Researcher: The target is an SRPBCC family protein from an Actinomycetes bacterium: MPPRPSYRTFVVERHIGAPRVVVWETLLDFLFEVAHGYTVPGDPPPHGPGAEIHFRLGQWDLVERTLTLEPPWRRVYEIVAGAPVKLYQATTALRDDGDECLFVWSYLADIHNDGSSDDFLERARAAITAAADMVVARVQ

The starting nanobody, numbered sequentially along its chain, is: QVQLVETGGGLVQPGGSLRLSCTASGFTIDKDYMTWYRQAPGKQRELVAVITKSGRSSNYTDSVRGRFTISRDNTKNMVYLQMNSLKPEDTAVYYCNVGKKSSWGQGTQVTVSS

In silico complex, binder last:
Amino acid sequence: MPPRPSYRTFVVERHIGAPRVVVWETLLDFLFEVAHGYTVPGDPPPHGPGAEIHFRLGQWDLVERTLTLEPPWRRVYEIVAGAPVKLYQATTALRDDGDECLFVWSYLADIHNDGSSDDFLERARAAITAAADMVVARVQ
Amino acid sequence: QVQLVETGGGLVQPGGSLRLSCTASGFTIDKDYMTWYRQAPGKQRELVAVITKSGRSSNYTDSVRGRFTISRDNTKNMVYLQMNSLKPEDTAVYYCNVGKKSSWGQGTQVTVSS
Repeated sequence: MPPRPSYRTFVVERHIGAPRVVVWETLLDFLFEVAHGYTVPGDPPPHGPGAEIHFRLGQWDLVERTLTLEPPWRRVYEIVAGAPVKLYQATTALRDDGDECLFVWSYLADIHNDGSSDDFLERARAAITAAADMVVARVQ
Repeated sequence: QVQLVETGGGLVQPGGSLRLSCTASGFTIDKDYMTWYRQAPGKQRELVAVITKSGRSSNYTDSVRGRFTISRDNTKNMVYLQMNSLKPEDTAVYYCNVGKKSSWGQGTQVTVSS
């Protein structure tokens, strides 16, 4: 029998007491800083589609590529190398909440049916949660 | 003492222009985003404009978009609001603020009247 598709999703939401454009700038600065810059700059530079960062998460050396950048509200990226998943696509999104902002960080992953993806995704959930909290702290 | 002082308000005819200034003392503004708010009589204080820490991005409430420009000069520790094509509904006391602080100064009165 062919294996069933096995999808996993995760979402972190944070309310941030700052206007959306402020949170957007903070997010991009944070990503640039933690990655020590882009290994491949995007188009338009530096953050646009095609931008790549390389970083280590636990035992995995990851390459992320920006797919869509829609300032000041949405960035879609994927892991193109290094993760034990068939697909990992993620979004950081901002929405106005009056003069403040709702910040959402989410992923969709297509996993291997042999369990090899589970430890990675546990670590990824923790990393995204910690990163979201760091963005909140940087704004405030 | 940490202080923000707004200046540049006054009486102006509809269609006129004013430039508001916000002078910070006792701290430097270069580490925070800056905002202008306004409060008309009987209304709640509303956000008018915001400029990011870097100065590269700004945003405005819809009623002033295209007419007002926020800017900053971190070397002078100042923030500005250039107000063009002023309308009677722009009449208010204008306040600047650092980030989302709740400590307000006296503001500067802008009155747009025939």

Modeller: All structures and effects on binding here are computed, not measured.

Researcher: What happens with Y33S, V50I and R56H together?

Modeller: The binder's Tyr33, in CDR1, lies against target Ala18, Pro19 and Val22. In CDR2, Val50 meets target Pro19, and Arg56 grazes Glu25 and Asp29. The variant scores far below its parent, the starting design, and cannot be placed reliably. Losing the aromatic cover over a nonpolar patch may contribute, but the three effects cannot be separated.

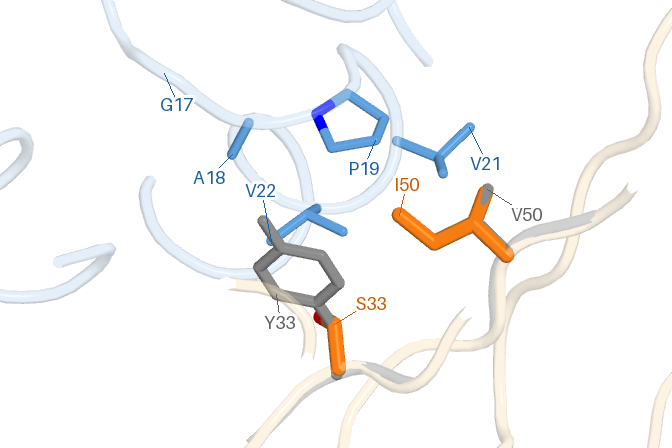
Y33S and V50I are overlaid on the parent's pose near target Ala18, Pro19 and Val22, with old side chains gray, new ones orange and target residues blue. Dashes in these pictures mark polar contacts in a single prediction; some don't hold up in repeat predictions, and the text doesn't count them.

Researcher: And S58T, at a CDR2 serine with no stable target contact?

Modeller: It scores level with the parent and is not kept. Threonine brushes target Val21, probably too lightly to matter.

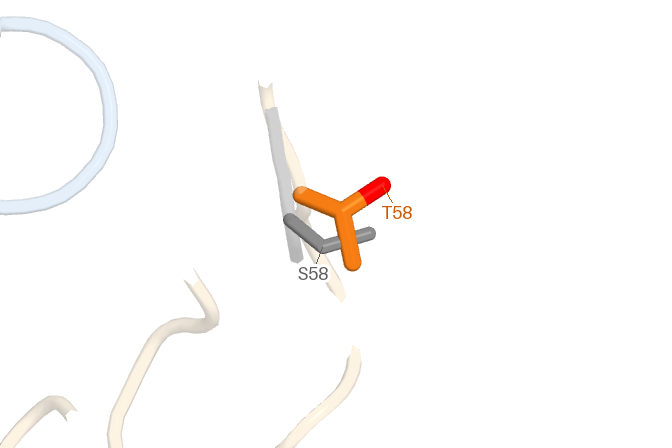
S58T is shown with no target residue close enough to draw.

Researcher: What about Y33T, V50L and T52V?

Modeller: Besides the binder's Tyr33 and Val50 around target Pro19, this replaces CDR2's Thr52, which rests on target Val21, Val22 and Glu25 and hydrogen-bonds to that glutamate. The step is predicted to be very harmful. No dependable pose emerges, possibly because both a ring and a bonding hydroxyl disappear.

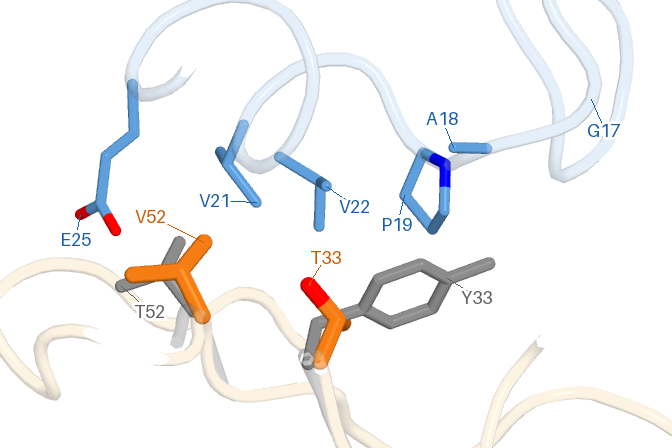
Y33T and T52V are overlaid on the parent's pose beside target Pro19, Val21, Val22 and Glu25.

Researcher: How do Y33A, R56F and S57D fare?

Modeller: Binder Tyr33 covers the target's Pro19 patch, while Arg56 and Ser57 skim target Glu25. The set is predicted to diminish binding greatly, leaving the pose uncertain. Lost packing could be responsible, as could removing a positive charge and adding a negative one beside an acidic helix.

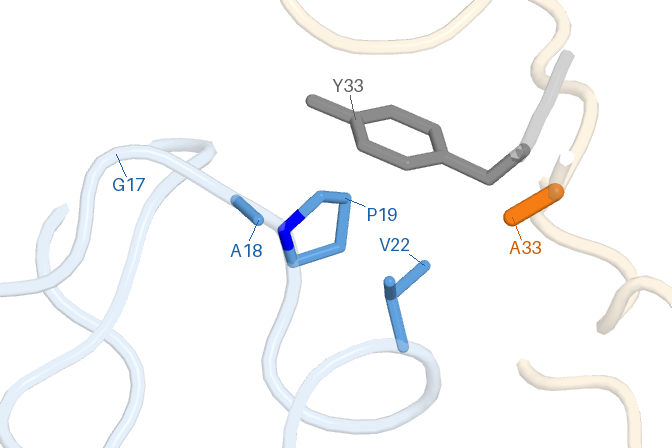
Y33A is shown with target Gly17, Ala18, Pro19 and Val22.

Researcher: What does R56S do alone, given the arginine's light contact with target Glu25 and Asp29?

Modeller: It scores far below the parent, with no reliable placement. Such slight contacts hardly explain this, though attraction to the two carboxylates may play a part.

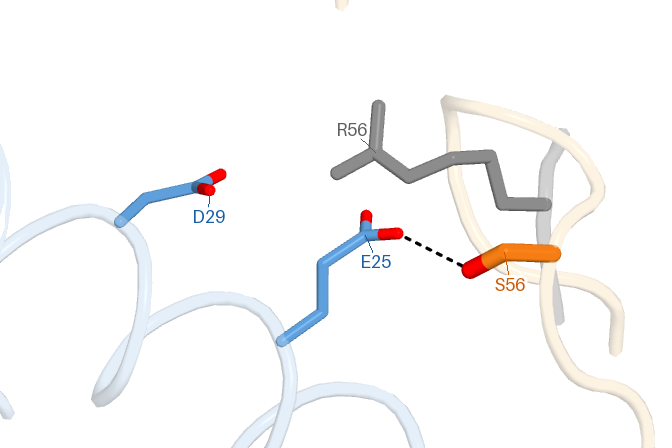
R56S is shown beside target Glu25 and Asp29.

Researcher: And V50Y, where the valine sits against target Pro19?

Modeller: That is predicted to be very harmful. The binder finds no convincing pose, suggesting that tyrosine does not fit the space a compact valine fills.

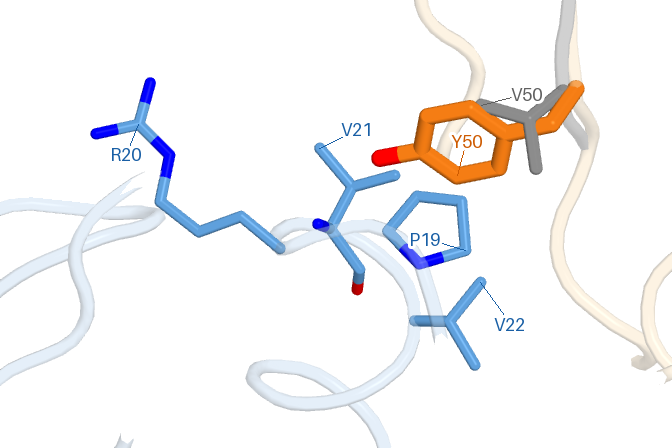
V50Y is overlaid on the parent's pose near target Pro19, Arg20, Val21 and Val22.

Researcher: What about K53Y, at a CDR2 lysine that just reaches target Glu25?

Modeller: It is predicted to be harmless but no improvement, so the parent stays. Tyrosine leans on target Glu25 and hydrogen-bonds to Asp29, perhaps only making up for the lost positive charge.

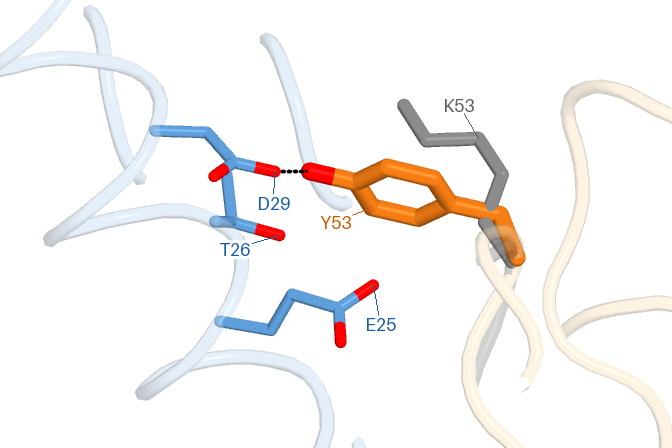
K53Y is shown with target Glu25, Thr26 and Asp29.

Researcher: How about Y33V, R56K and K100P?

Modeller: Binder Tyr33 covers target Pro19 and its neighbours, Arg56 skims the acidic helix, and Lys100 in CDR3 grazes target Gly17 and Glu100. The combination scores far below the parent and has no trustworthy pose. Position 56 keeps its charge, but lysine's different shape, the missing ring or proline's backbone constraint could each matter.

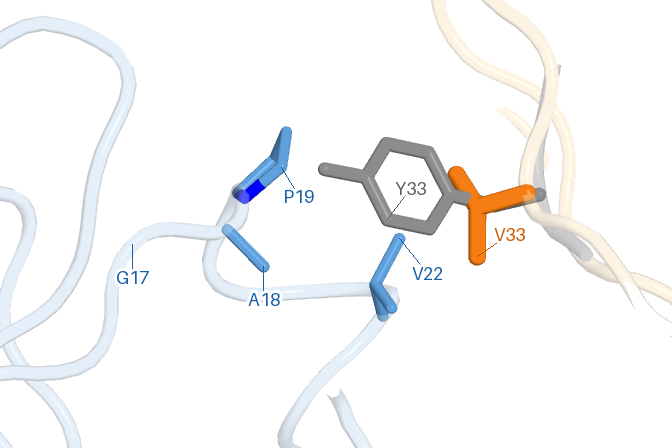
Y33V is overlaid on the parent's pose by target Gly17, Ala18, Pro19 and Val22.

Researcher: And N59I, where the CDR2 asparagine lightly touches target Val21?

Modeller: It is predicted to diminish binding sharply, and no clear pose remains. That faint contact does not explain the loss; the site may prefer a polar side chain.

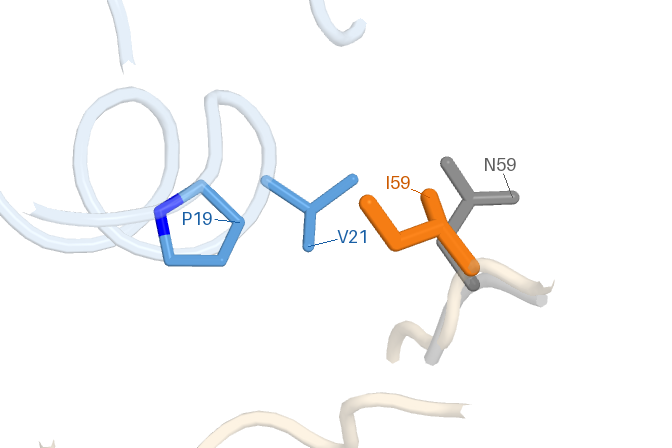
N59I is shown near target Pro19 and Val21.

Researcher: What does D32K do, at a CDR1 aspartate with no lasting target contact?

Modeller: It scores above the parent and is carried forward. Lysine only brushes Gln140, the target's last residue, so the benefit may come from reversing a charge near an acidic target.

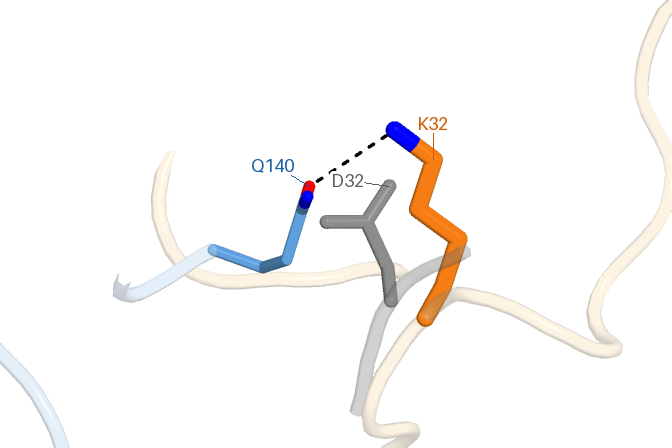
D32K is shown with target Gln140.

Researcher: And T52I, replacing the threonine that meets target Val21 and Val22 and hydrogen-bonds to Glu25?

Modeller: This is predicted to be harmful. Isoleucine lies against target Glu25, Thr26 and Asp29, and the interface shifts. Binder Val50 trades target Pro19 for Val22, and framework Leu47 leaves target Asp99. Binder Ser54 loses its backbone hydrogen bond to Glu25 and bonds to Asp29, against which binder Arg56 now packs. Threonine's small size and hydroxyl probably help hold the original alignment.

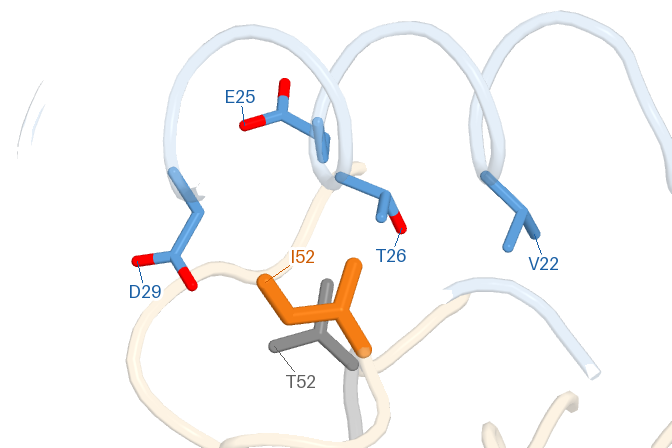
T52I is shown with the old binder overlaid on the new pose, near target Val22, Glu25, Thr26 and Asp29.

Researcher: What about K31G, whose CDR1 lysine grazes target Gln140?

Modeller: The prediction is essentially unchanged, and the substitution is not kept. Glycine makes no persistent contact, suggesting that this touch contributes little.

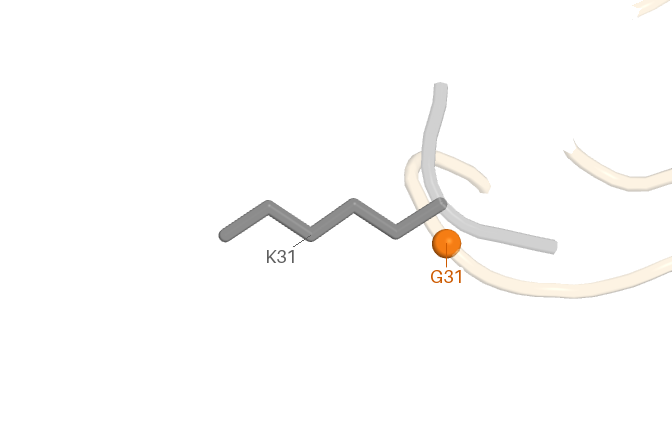
K31G is shown with no target residue within drawing distance.

Researcher: And V50L alone, at the valine on target Pro19?

Modeller: It scores far below the parent, without a credible pose. Leucine is also nonpolar, so, as with tyrosine, the likely problem is size or shape.

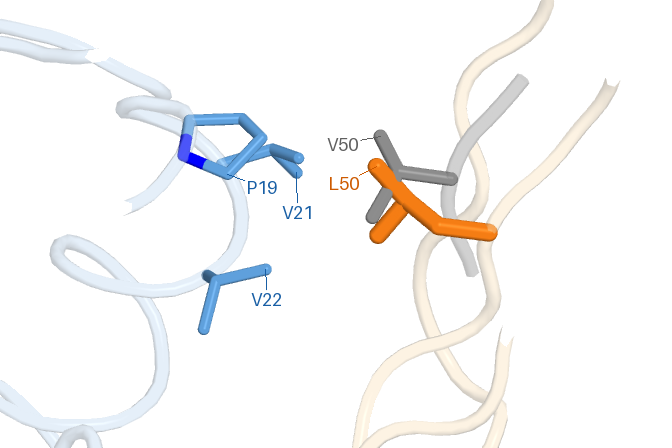
V50L is shown beside target Pro19, Val21 and Val22.

Researcher: What happens with D30S in CDR1 plus G55S and S57Y in CDR2?

Modeller: None of the old residues contacts the target steadily in this parent. The step is predicted to boost binding, and all three substitutions are kept. Binder Tyr57 packs against target Val21, Trp24 and Glu25 and hydrogen-bonds to Trp24, while neither new serine engages. The binder also gives up two contacts present in the parent: Arg56's salt bridge to target Asp29 and Lys100's packing on target Gly17. The new ring plausibly drives the gain, but this step does not isolate it.

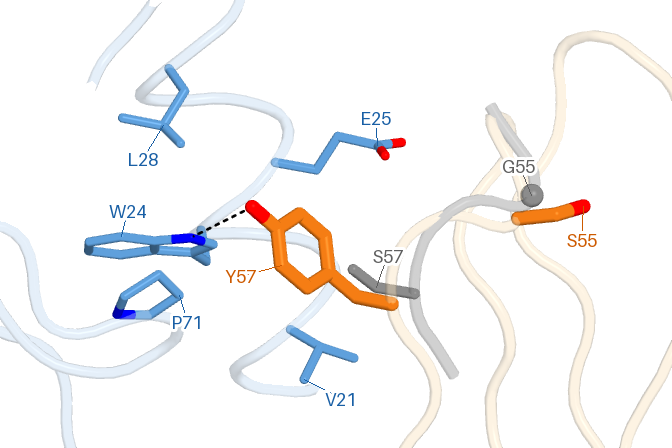
S57Y and G55S are shown with target Val21, Trp24, Glu25, Leu28 and Pro71.

Researcher: How does R56P fare, now that the arginine only skims target Glu25?

Modeller: It is predicted to be very harmful. Proline makes no steady contact and may distort the loop. Since serine also fares badly here, losing arginine's charge or shape may matter too.

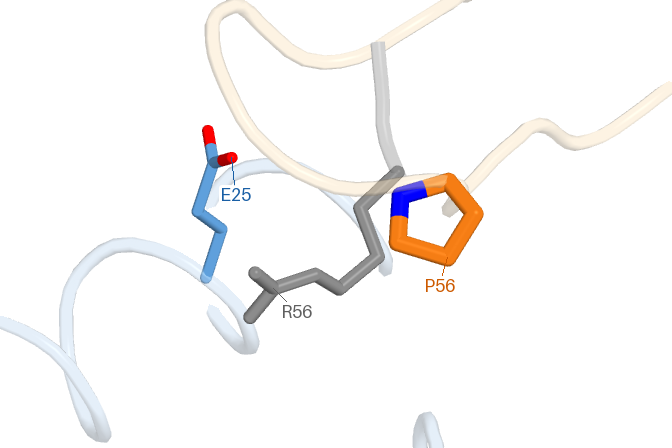
R56P is shown beside target Glu25.

Researcher: What about V50I, Y57D and S58N?

Modeller: Binder Val50 now rests on target Pro19 and Val21, Tyr57 lies along the target helix at Trp24, and Ser58 brushes Val21. The variant scores far below the parent and cannot be confidently positioned. Crowding at position 50, or an acid replacing the ring near target Glu25, could explain it.

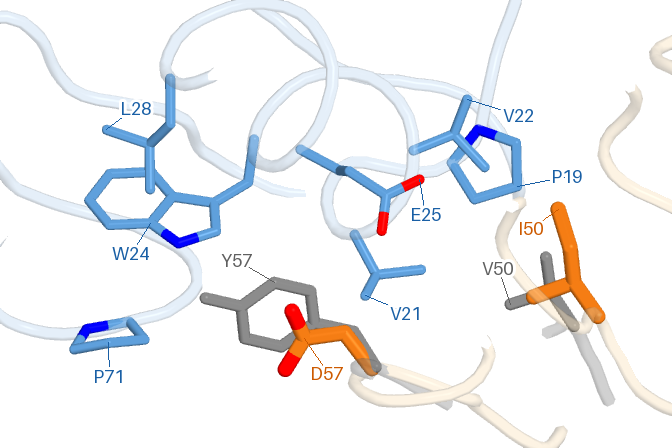
Y57D and V50I are shown near target Pro19, Val21, Trp24 and Glu25.

Researcher: And Y57T alone, where the tyrosine covers target Val21, Trp24 and Glu25?

Modeller: It is predicted to diminish binding. Threonine retains only the Val21 contact, which supports a role for the ring's reach and its hydrogen bond to Trp24.

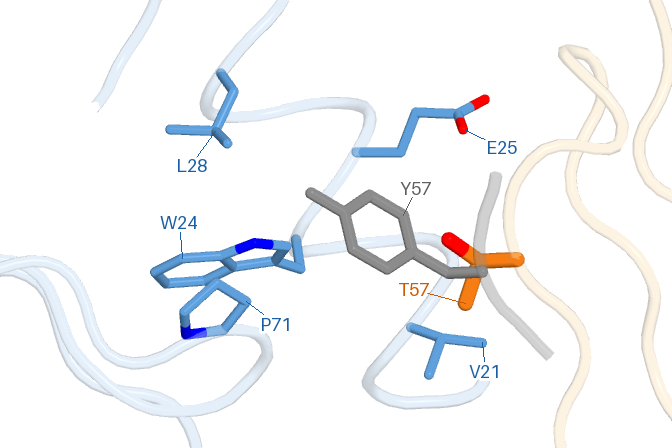
Y57T is shown with target Val21, Trp24 and Glu25.

Researcher: What does N59D do, with the asparagine now packed against target Val21?

Modeller: It is predicted to be helpful and is kept. Aspartate preserves that packing and adds a salt bridge to target Arg20. Unlike isoleucine, it retains asparagine's shape and polarity, and its charge probably supplies the gain.

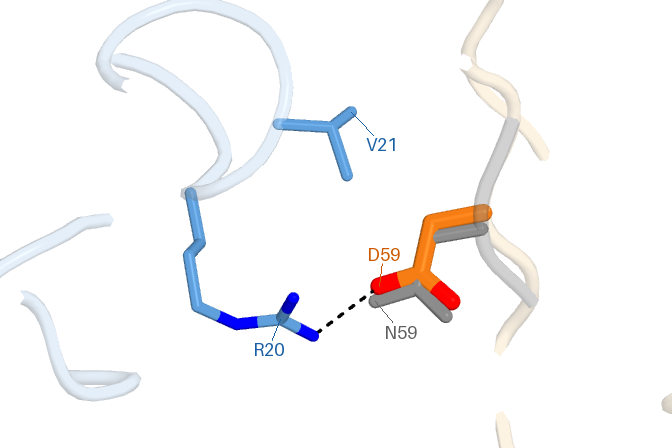
N59D is shown with target Arg20 and Val21.

Researcher: Which design is best overall?

Modeller: The one carrying D30S, D32K, G55S, S57Y and N59D, which scores far above the start and has a confidently predicted interface: QVQLVETGGGLVQPGGSLRLSCTASGFTISKKYMTWYRQAPGKQRELVAVITKSSRYSDYTDSVRGRFTISRDNTKNMVYLQMNSLKPEDTAVYYCNVGKKSSWGQGTQVTVSS

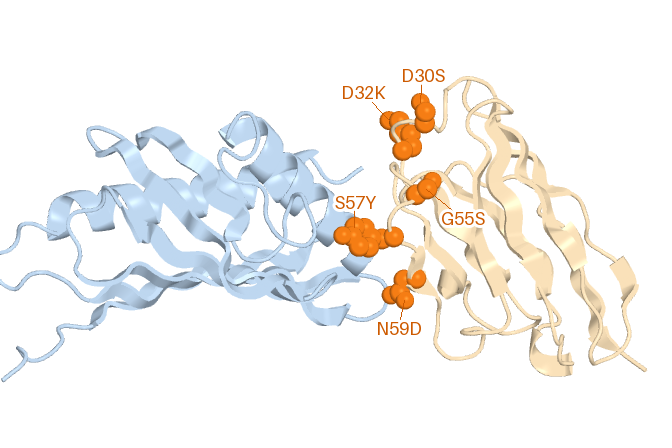
The final complex is shown with the target pale blue, the binder pale orange and side chains that differ from the start as orange spheres.

Researcher: What does this target want from a binder?

Modeller: The predictions favor close nonpolar packing around target Pro19, Val21 and Val22, supplied by binder Tyr33, Leu47 and a compact Val50. Target Glu25 takes hydrogen bonds from the binder's small hydroxyl residues, Thr52 and Ser54, and from the backbone at positions 53 and 54. On the binder, tyrosine at 57 suits target Trp24, aspartate at 59 pairs with target Arg20, and lysine is preferred to aspartate at 32.

They argue against enlarging binder Val50, putting isoleucine at 52 or 59, shrinking Tyr57, or replacing Arg56, despite its sparse contacts. Keeping Tyr33 also looks prudent, although it is only ever replaced alongside other residues.